# Reading mutations in a minibinder against UPF0102 protein COW52_04010

Target, UPF0102 protein COW52_04010: MHNLILGKIGERKAIRYLRKHGYVILTTNYRTPLGEIDIIAREENTLVFIEVKTRSNDGYGLPQEAVDRRKQHRLIRMAHAFLNDRGDQGMTCRFDVVAVLIGAAGRTREIELIRDAFVESSE

Starting minibinder: MKLSKKVKKAIEEAKEFTANDYSKEELIAFVDKIFKKLSDKEIAELMLYLLDEAEDEEDLYEIQEEMFEESSDDTKKAYAKLLEEYP

Backbone model:
């Protein structure tokens, strides 16, 4: 229960941060057979798929922002499914990470937005 | 989120409480008083309000932190539900 609530708080903080920084939130917790995309947003003419990483601070700073390669491949496939469903294959897309550090009850300690955190690999 | 009169009154009481110096024992007693007055859903609503509005208010955050730590599993379930419903 505690970790679930902290994860929800982290997503709440990320959504609010993104809105303040010019993102328009399209949907959250987008589910596919391959998994879930935390946030789908638009920044100007770019469709942005966003992973939120949350840590409760017990002595470290922000969580590691790196997304492992298996997760990257799933996110790319999920993004393609989203684009096909909307018929919007011409829109530029990007993958961002929001790293959120919160206190035990969810006070924001630090938020970092990593734009263009990874790209679709030719491999 | 639309807040009931009971939750709005609890918010005002929290602000009055923090306007004066208080001990840890007084903080615990204040939070116990809130838990006796409010339902699980109302406690969760207050916790969500404080999460959003206490960001820069150290004393209000202390109340939110104590409430979160001491709240029941049923209150925590209600809180998780509100967090999902009002992103």
């Amino acid at each position: 229960m505690h970790n679930l609530i902290l994860g929800k708080i982290g997503e709440r903080k990320a959504i609010r941060y993104l809105r303040k920084h010019g993102y328009v939130i399209l949907t959250t917790n987008y589910r596919t057979p391959l998994g879930e995309i935390d946030i789908i947003a638009r920044e100007e003419n770019t469709l942005v798929f966003i992973e939120v990483k949350t840590r409760s601070n017990d002595g470290y700073g922000l969580p590691q922002e790196a997304v492992d390669r298996r997760k990257q491949h799933r996110l790319i496939r999920m993004a393609h499914a989203f684009l096909n469903d909307r018929g919007d294959q011409g829109m530029t897309c990007r993958f961002d990470v929001v790293a959120v550090l919160i206190g035990a009850a969810g006070r924001t300690r630090e938020i970092e937005l990593i734009r263009d955190a990874f790209v679709e690999s030719s491999e | 989120m639309k807040l009931s009169k009971k939750v709005k009154k609890a918010i005002e009481e929290a602000k009055e409480f923090t306007a004066n110096d208080y001990s840890k024992e007084e903080l615990i007693a204040f939070v116990d008083k809130i838990f006796k007055k409010l339902s699980d859903k109302e406690i969760a609503e207050l916790m969500l309000y404080l999460l959003d509005e206490a960001e820069d208010e150290e004393d209000l955050y202390e109340i939110q932190e104590e409430m979160f730590e001491e709240s029941s599993d049923d209150t925590k379930k209600a809180y998780a539900k509100l967090l999902e419903e009002y992103p």

Every structure and binding change here is a computational prediction, not a measurement.

## 1. L51E+E55D+E84M

Binder L51 packs against target I9, K13 and G106. E55 pairs with target K13 and hydrogen-bonds to R107 and T108, while E84 pairs with target K8. What is the net effect of these mutations on binding?

Prediction: A large loss.

No reliable pose emerges. Putting charge against I9 may be costly, but the mutations cannot be judged separately. The starting design remains the reference.

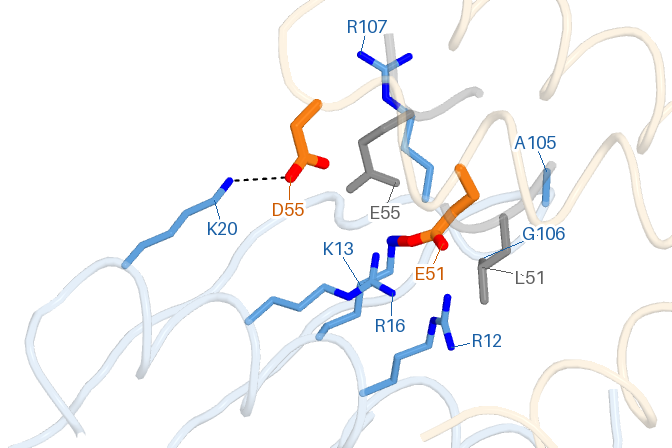
L51E and E55D near target K13, G106 and R107, with old side chains gray, new ones orange and target residues blue. Here and below, any dashes link polar atoms that lie close in one sampled model; some don't hold up in repeat predictions, and the text doesn't count them.

## 2. L48E+E58W+Y61I+Y86W

Binder L48 and Y86 contact target R12. E58 pairs with target R107, and Y61 lies against A105 and R107. Does this variant weaken binding?

Prediction: Yes, greatly.

Its placement is uncertain. Removing both a charge partner and an aromatic ring beside R107 may contribute.

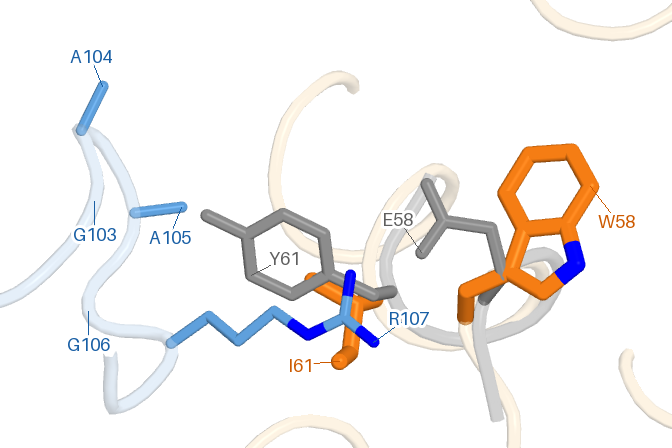
Y61I and E58W overlaid on the reference pose, near target A105 and R107.

## 3. L51F+D52T+E55D+Y61F

Binder D52 forms salt bridges with target R12 and R16, while L51, E55 and Y61 contact the target's loop around G106. Does this combination weaken or strengthen the grip?

Prediction: It weakens it sharply.

The model finds no convincing complex. Losing D52's charge or Y61's hydroxyl could matter, as could extra bulk at 51.

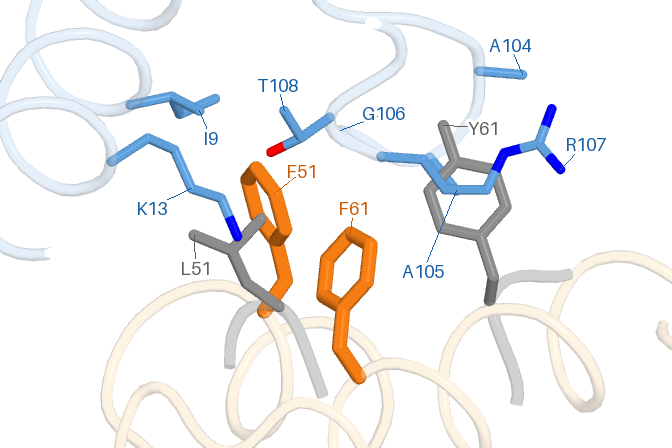
L51F and Y61F near target I9, K13, A105 and R107.

## 4. E57N+K76L+P87L

Binder E57 has no steady target contact, K76 rests on target M1 and I5, and terminal P87 grazes R12, I15, R16 and R19. How would these mutations change the interaction?

Prediction: They would strengthen it.

L76 adds target H2 to its contacts. L87 packs against target R12, I15 and T28, and its backbone hydrogen-bonds to R19, while N57 stays unengaged. Better nonpolar packing at both sites is the likely benefit. This variant becomes the reference.

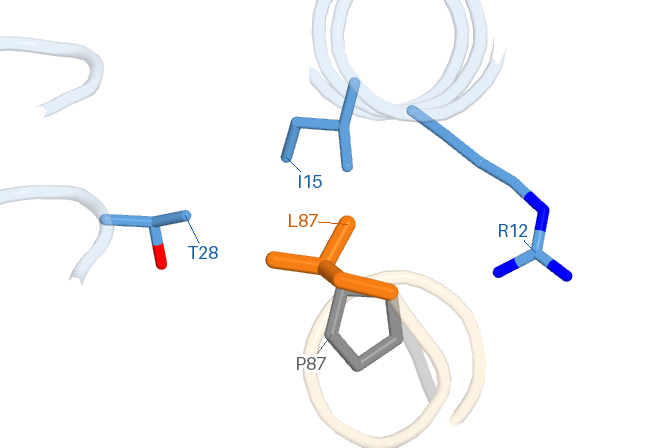
P87L beside target R12, I15 and T28.

## 5. E65D+L87D

Binder E65 touches target A105, and L87 covers the patch around I15. Should this pair go into affinity maturation?

Prediction: No, it seems to undermine binding.

D65 keeps its contact, but D87 only brushes target R19, and binder E55 loses its bonds to K13 and T108. Despite the nearby arginines, the I15 patch appears to prefer a nonpolar partner.

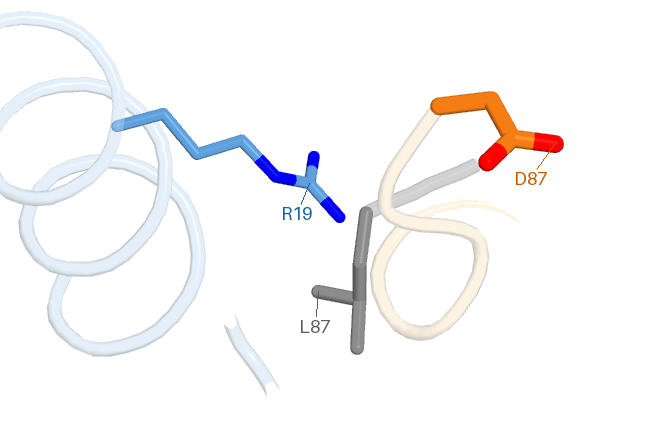
L87D near target R19, with the reference binder overlaid on the variant's pose.

## 6. E55T+F68Y+A80L+Y86F

Binder E55 bonds to target K13 and T108, and F68 nestles among H2, I5, L6 and A105. A80 touches target K8, and Y86's backbone bonds to R12. Would this variant tighten or loosen the grip?

Prediction: Loosen it considerably.

No dependable pose remains. Losing the acid at 55 or adding a hydroxyl to the packed ring at 68 are plausible causes.

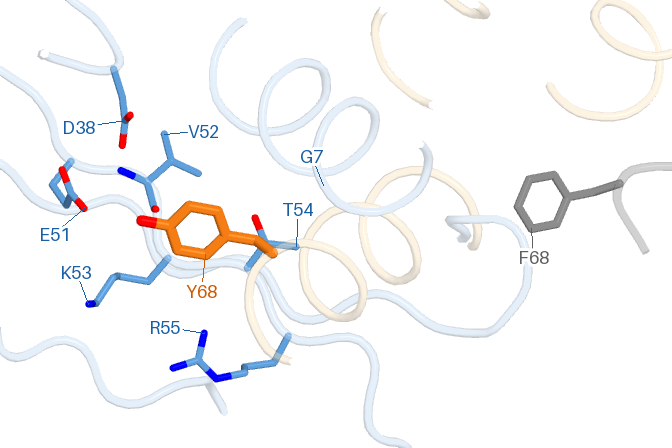
F68Y overlaid on the reference pose, with target G7, D38 and E51 through R55.

## 7. E55D+E69K

Binder E55 bonds to target K13 and T108, whereas E69 scarcely reaches H2. What is the net effect on binding?

Prediction: A gain.

D55 keeps both bonds, packs against target T108 and adds a hydrogen bond to its backbone. K69 remains peripheral. The shorter acid probably fits better, suggesting that its companions caused the losses in variants 1 and 3. This variant is the new reference.

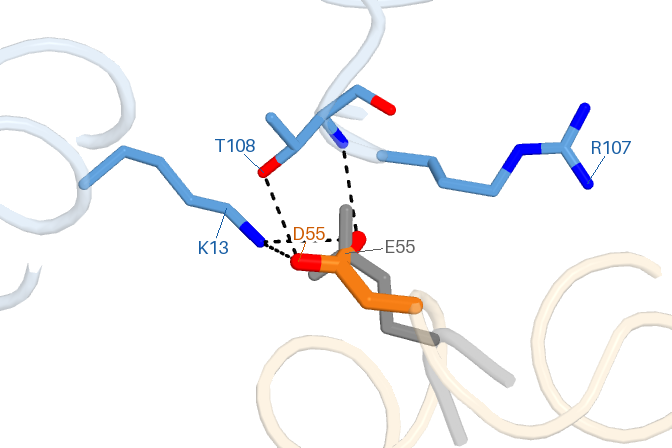
E55D beside target K13, R107 and T108.

## 8. L83F+E84Q+Y86F+L87V

At the binder's C-terminal end, L83 packs on target K8 and I9, E84 pairs with K8, Y86 bonds to R12, and L87 covers I15. Does changing all four weaken binding?

Prediction: Yes, severely.

The binder has no trustworthy placement. Phenylalanine may crowd position 83, and valine may reach too little of the I15 patch.

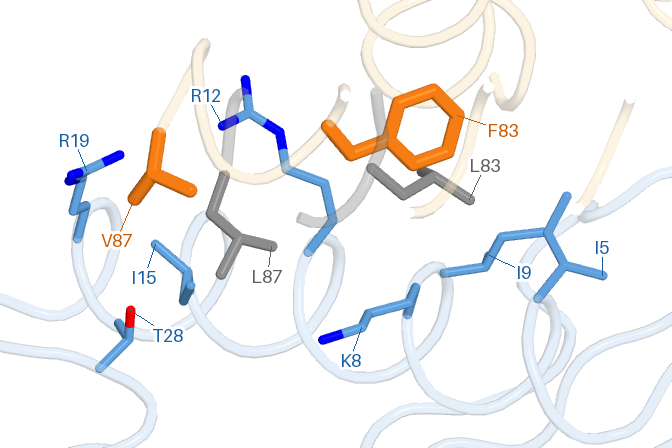
L87V and L83F near target K8, I9, R12 and I15.

## 9. L51F+L76T+L83D

Binder L51 and L83 both contact target I9, while L76 covers M1 and I5. Does replacing these leucines weaken or strengthen the grip?

Prediction: It weakens it greatly.

No clear pose results. Polar groups at 76 and 83 probably suit these nonpolar contacts poorly, and a ring at 51 may not fit.

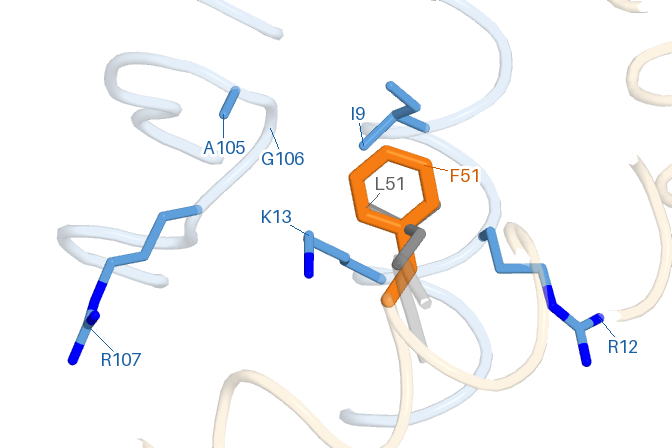
L51F near target I9, K13 and G106.

## 10. Y61F+Q64D

Binder Y61 and Q64, on the fourth helix, both hydrogen-bond to the backbone of target A105. How would this pair change the interaction?

Prediction: It would weaken it substantially.

The complex becomes uncertain. Neither new side chain can normally donate a hydrogen bond, which may leave the target loop unanchored.

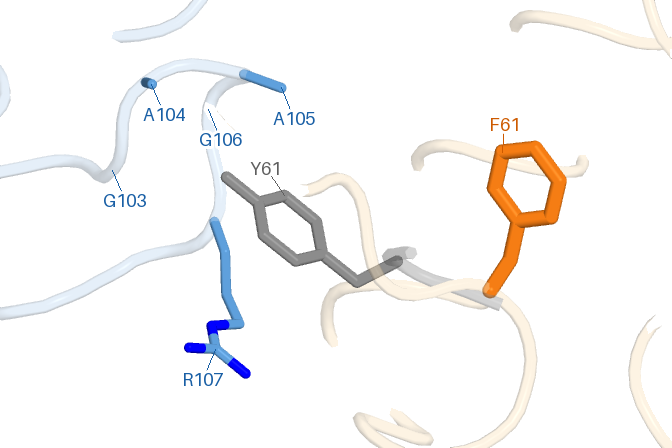
Y61F overlaid on the reference pose, beside target G103 through R107.

## 11. K9E+E53A

Neither binder K9, in the first helix, nor E53, in the third, steadily touches the target. Should these mutations go into affinity maturation?

Prediction: They are optional, since binding seems unaffected.

The replacements also stay clear of the target, which probably explains the result despite small contact shifts elsewhere. Variant 7 remains the reference.

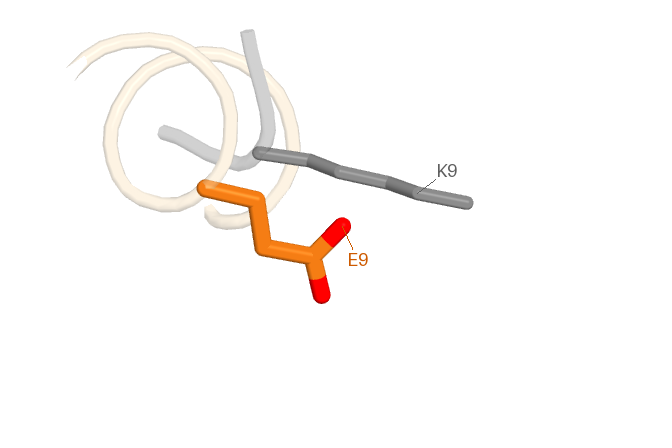
K9E, with no target residue close enough to draw.

## 12. D40N+Q64L+A80L+Y86N

Binder D40 has no steady target contact. Q64 bonds to target A105, A80 touches only K8, and Y86's backbone bonds to R12. Would this variant tighten or loosen the grip?

Prediction: Tighten it.

L80 spreads across target M1, L4, I5 and K8, the likeliest source of the gain, although A80L also appeared in variant 6. N86 keeps the backbone bond, and N40 stays unengaged. L64 gives up its hydrogen bond, while binder Y61 gains one to target G106. This variant becomes the reference.

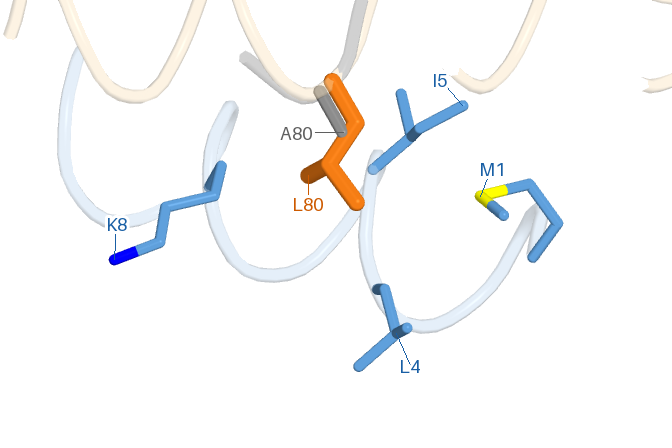
A80L beside target M1, L4, I5 and K8.

## 13. D55N+F68P+L83F

Binder D55 bonds to target K13 and T108. F68 fits between the target's N-terminus and A104 and A105, while L83 contacts K8 and I9. What is the net effect on binding?

Prediction: A large loss.

No credible pose is found. Proline removes the ring and may distort the fourth helix, while asparagine cannot form the salt bridge.

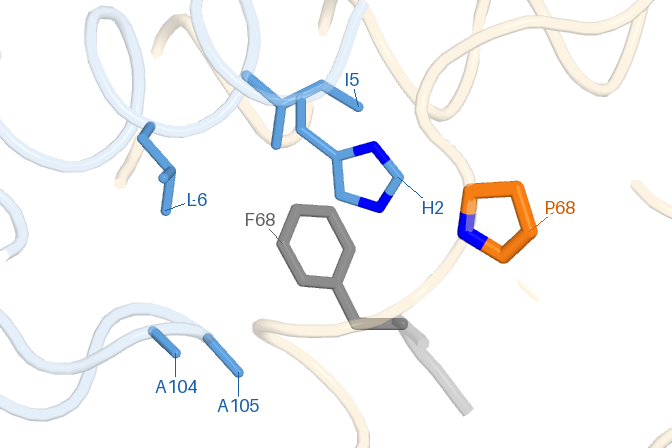
F68P overlaid on the reference pose, near target H2, I5, L6, A104 and A105.

## 14. L76F+Y79M

Binder L76 packs against target M1 and I5, and Y79 also rests on I5. Does this pair weaken binding?

Prediction: Yes, markedly.

F76 adds target H2, but M79 leaves I5 and only skims I9. Farther away, binder A54 and Y61 lose hydrogen bonds to target R107 and A105. Altered packing around I5 may shift the binder, though the contacts do not fully explain so large a loss.

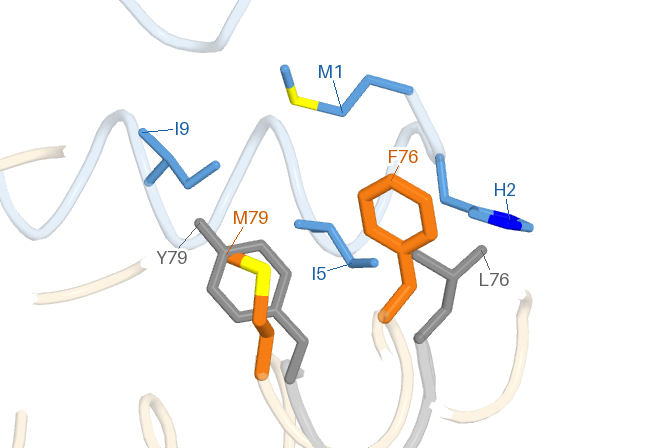
L76F and Y79M near target M1, H2, I5 and I9.

## 15. A54F+K77L+L83R

Binder A54's backbone bonds to target R107, K77 touches M1, and L83 contacts K8 and I9. Does this combination weaken or strengthen the grip?

Prediction: It weakens it drastically.

The model cannot place it reliably. Arginine beside target K8 may be repelled, and phenylalanine may crowd position 54.

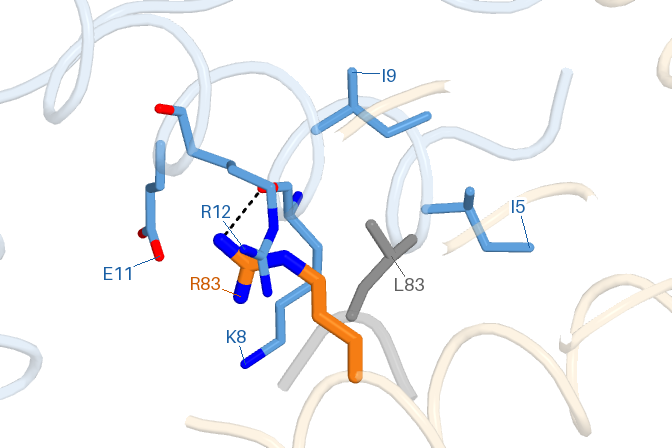
L83R near target K8, I9 and R12.

## 16. L48K+Y61F+F68Y+L76M

Binder L48 packs on target R12, Y61 bonds to A105 and G106, and F68 and L76 share I5. How would these mutations change the interaction?

Prediction: They would weaken it greatly.

No settled pose appears. Lysine may repel target R12, and the loss of Y61's hydroxyl is again suspect, though never tested alone.

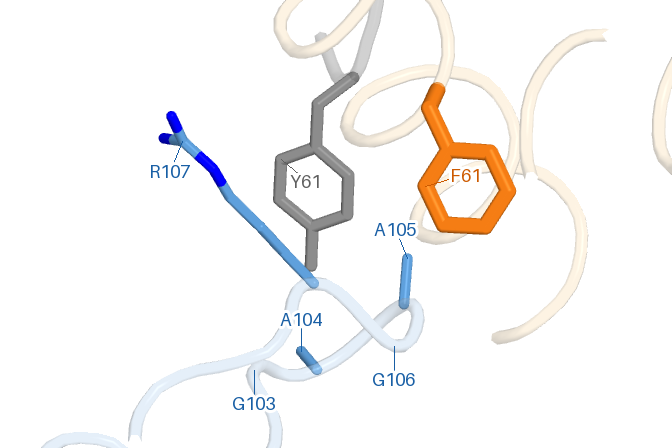
Y61F overlaid on the reference pose, near target A105, G106 and R107.

## 17. E45D+D55E+L87P

Binder E45 has no steady target contact. D55 engages target K13 and T108, and L87 packs on E11, R12 and I15. Should this variant go into affinity maturation?

Prediction: No, it seems to reduce binding.

E55 keeps the salt bridge but loses the packing and backbone bond with target T108. P87 makes only glancing contact, and D45 stays unengaged. These reversions support the inferred value of D55 and L87, without separating them.

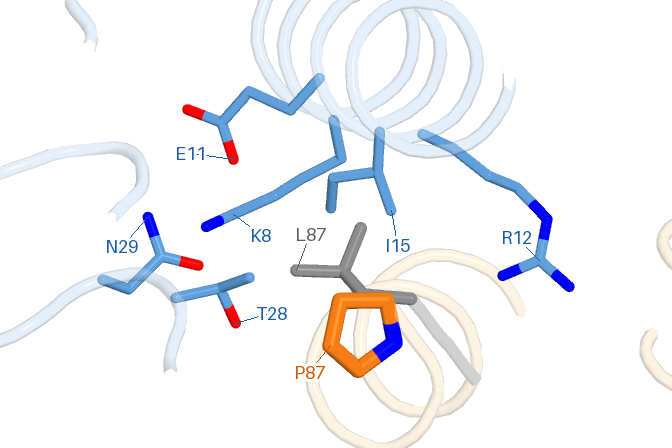
L87P near target E11, R12, I15 and T28.

## What the predictions favor

Variant 12 is the best overall, with far better predicted binding than the start. It carries D40N+E55D+E57N+Q64L+E69K+K76L+A80L+Y86N+P87L.

Final sequence: MKLSKKVKKAIEEAKEFTANDYSKEELIAFVDKIFKKLSNKEIAELMLYLLDEADDNEDLYEILEEMFKESSDDTLKAYLKLLEENL

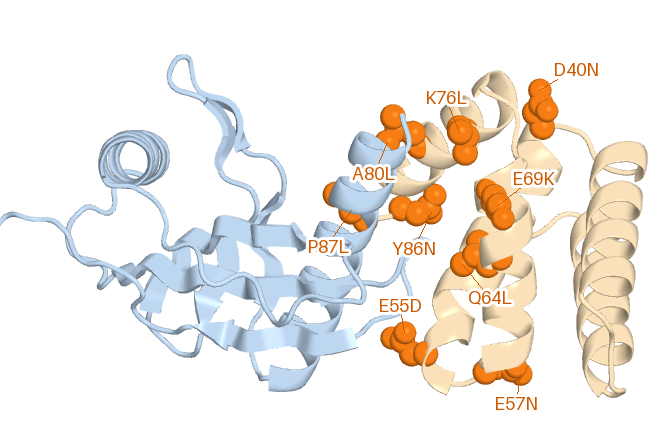
The final complex, with the target pale blue, the binder pale orange and mutated side chains as orange spheres.

Along the target's N-terminal helix, the predictions favor nonpolar packing: binder F68, L76, Y79 and L80 around I5, L51 and L83 against I9, and L48 and L87 at R12 and I15.

They also favor acids facing the target's basic residues: binder D52 for R12 and R16, E58 for R107, and the short D55 for K13 and T108. Tyrosine at 61 appears to anchor the target loop at A105 and G106.

Because mutations always came in groups, individual preferences remain inferences. The predictions argue against charge at the packing leucines, larger rings at 51 or 83, replacing F68 or Y61, and neutralizing 52 or 55.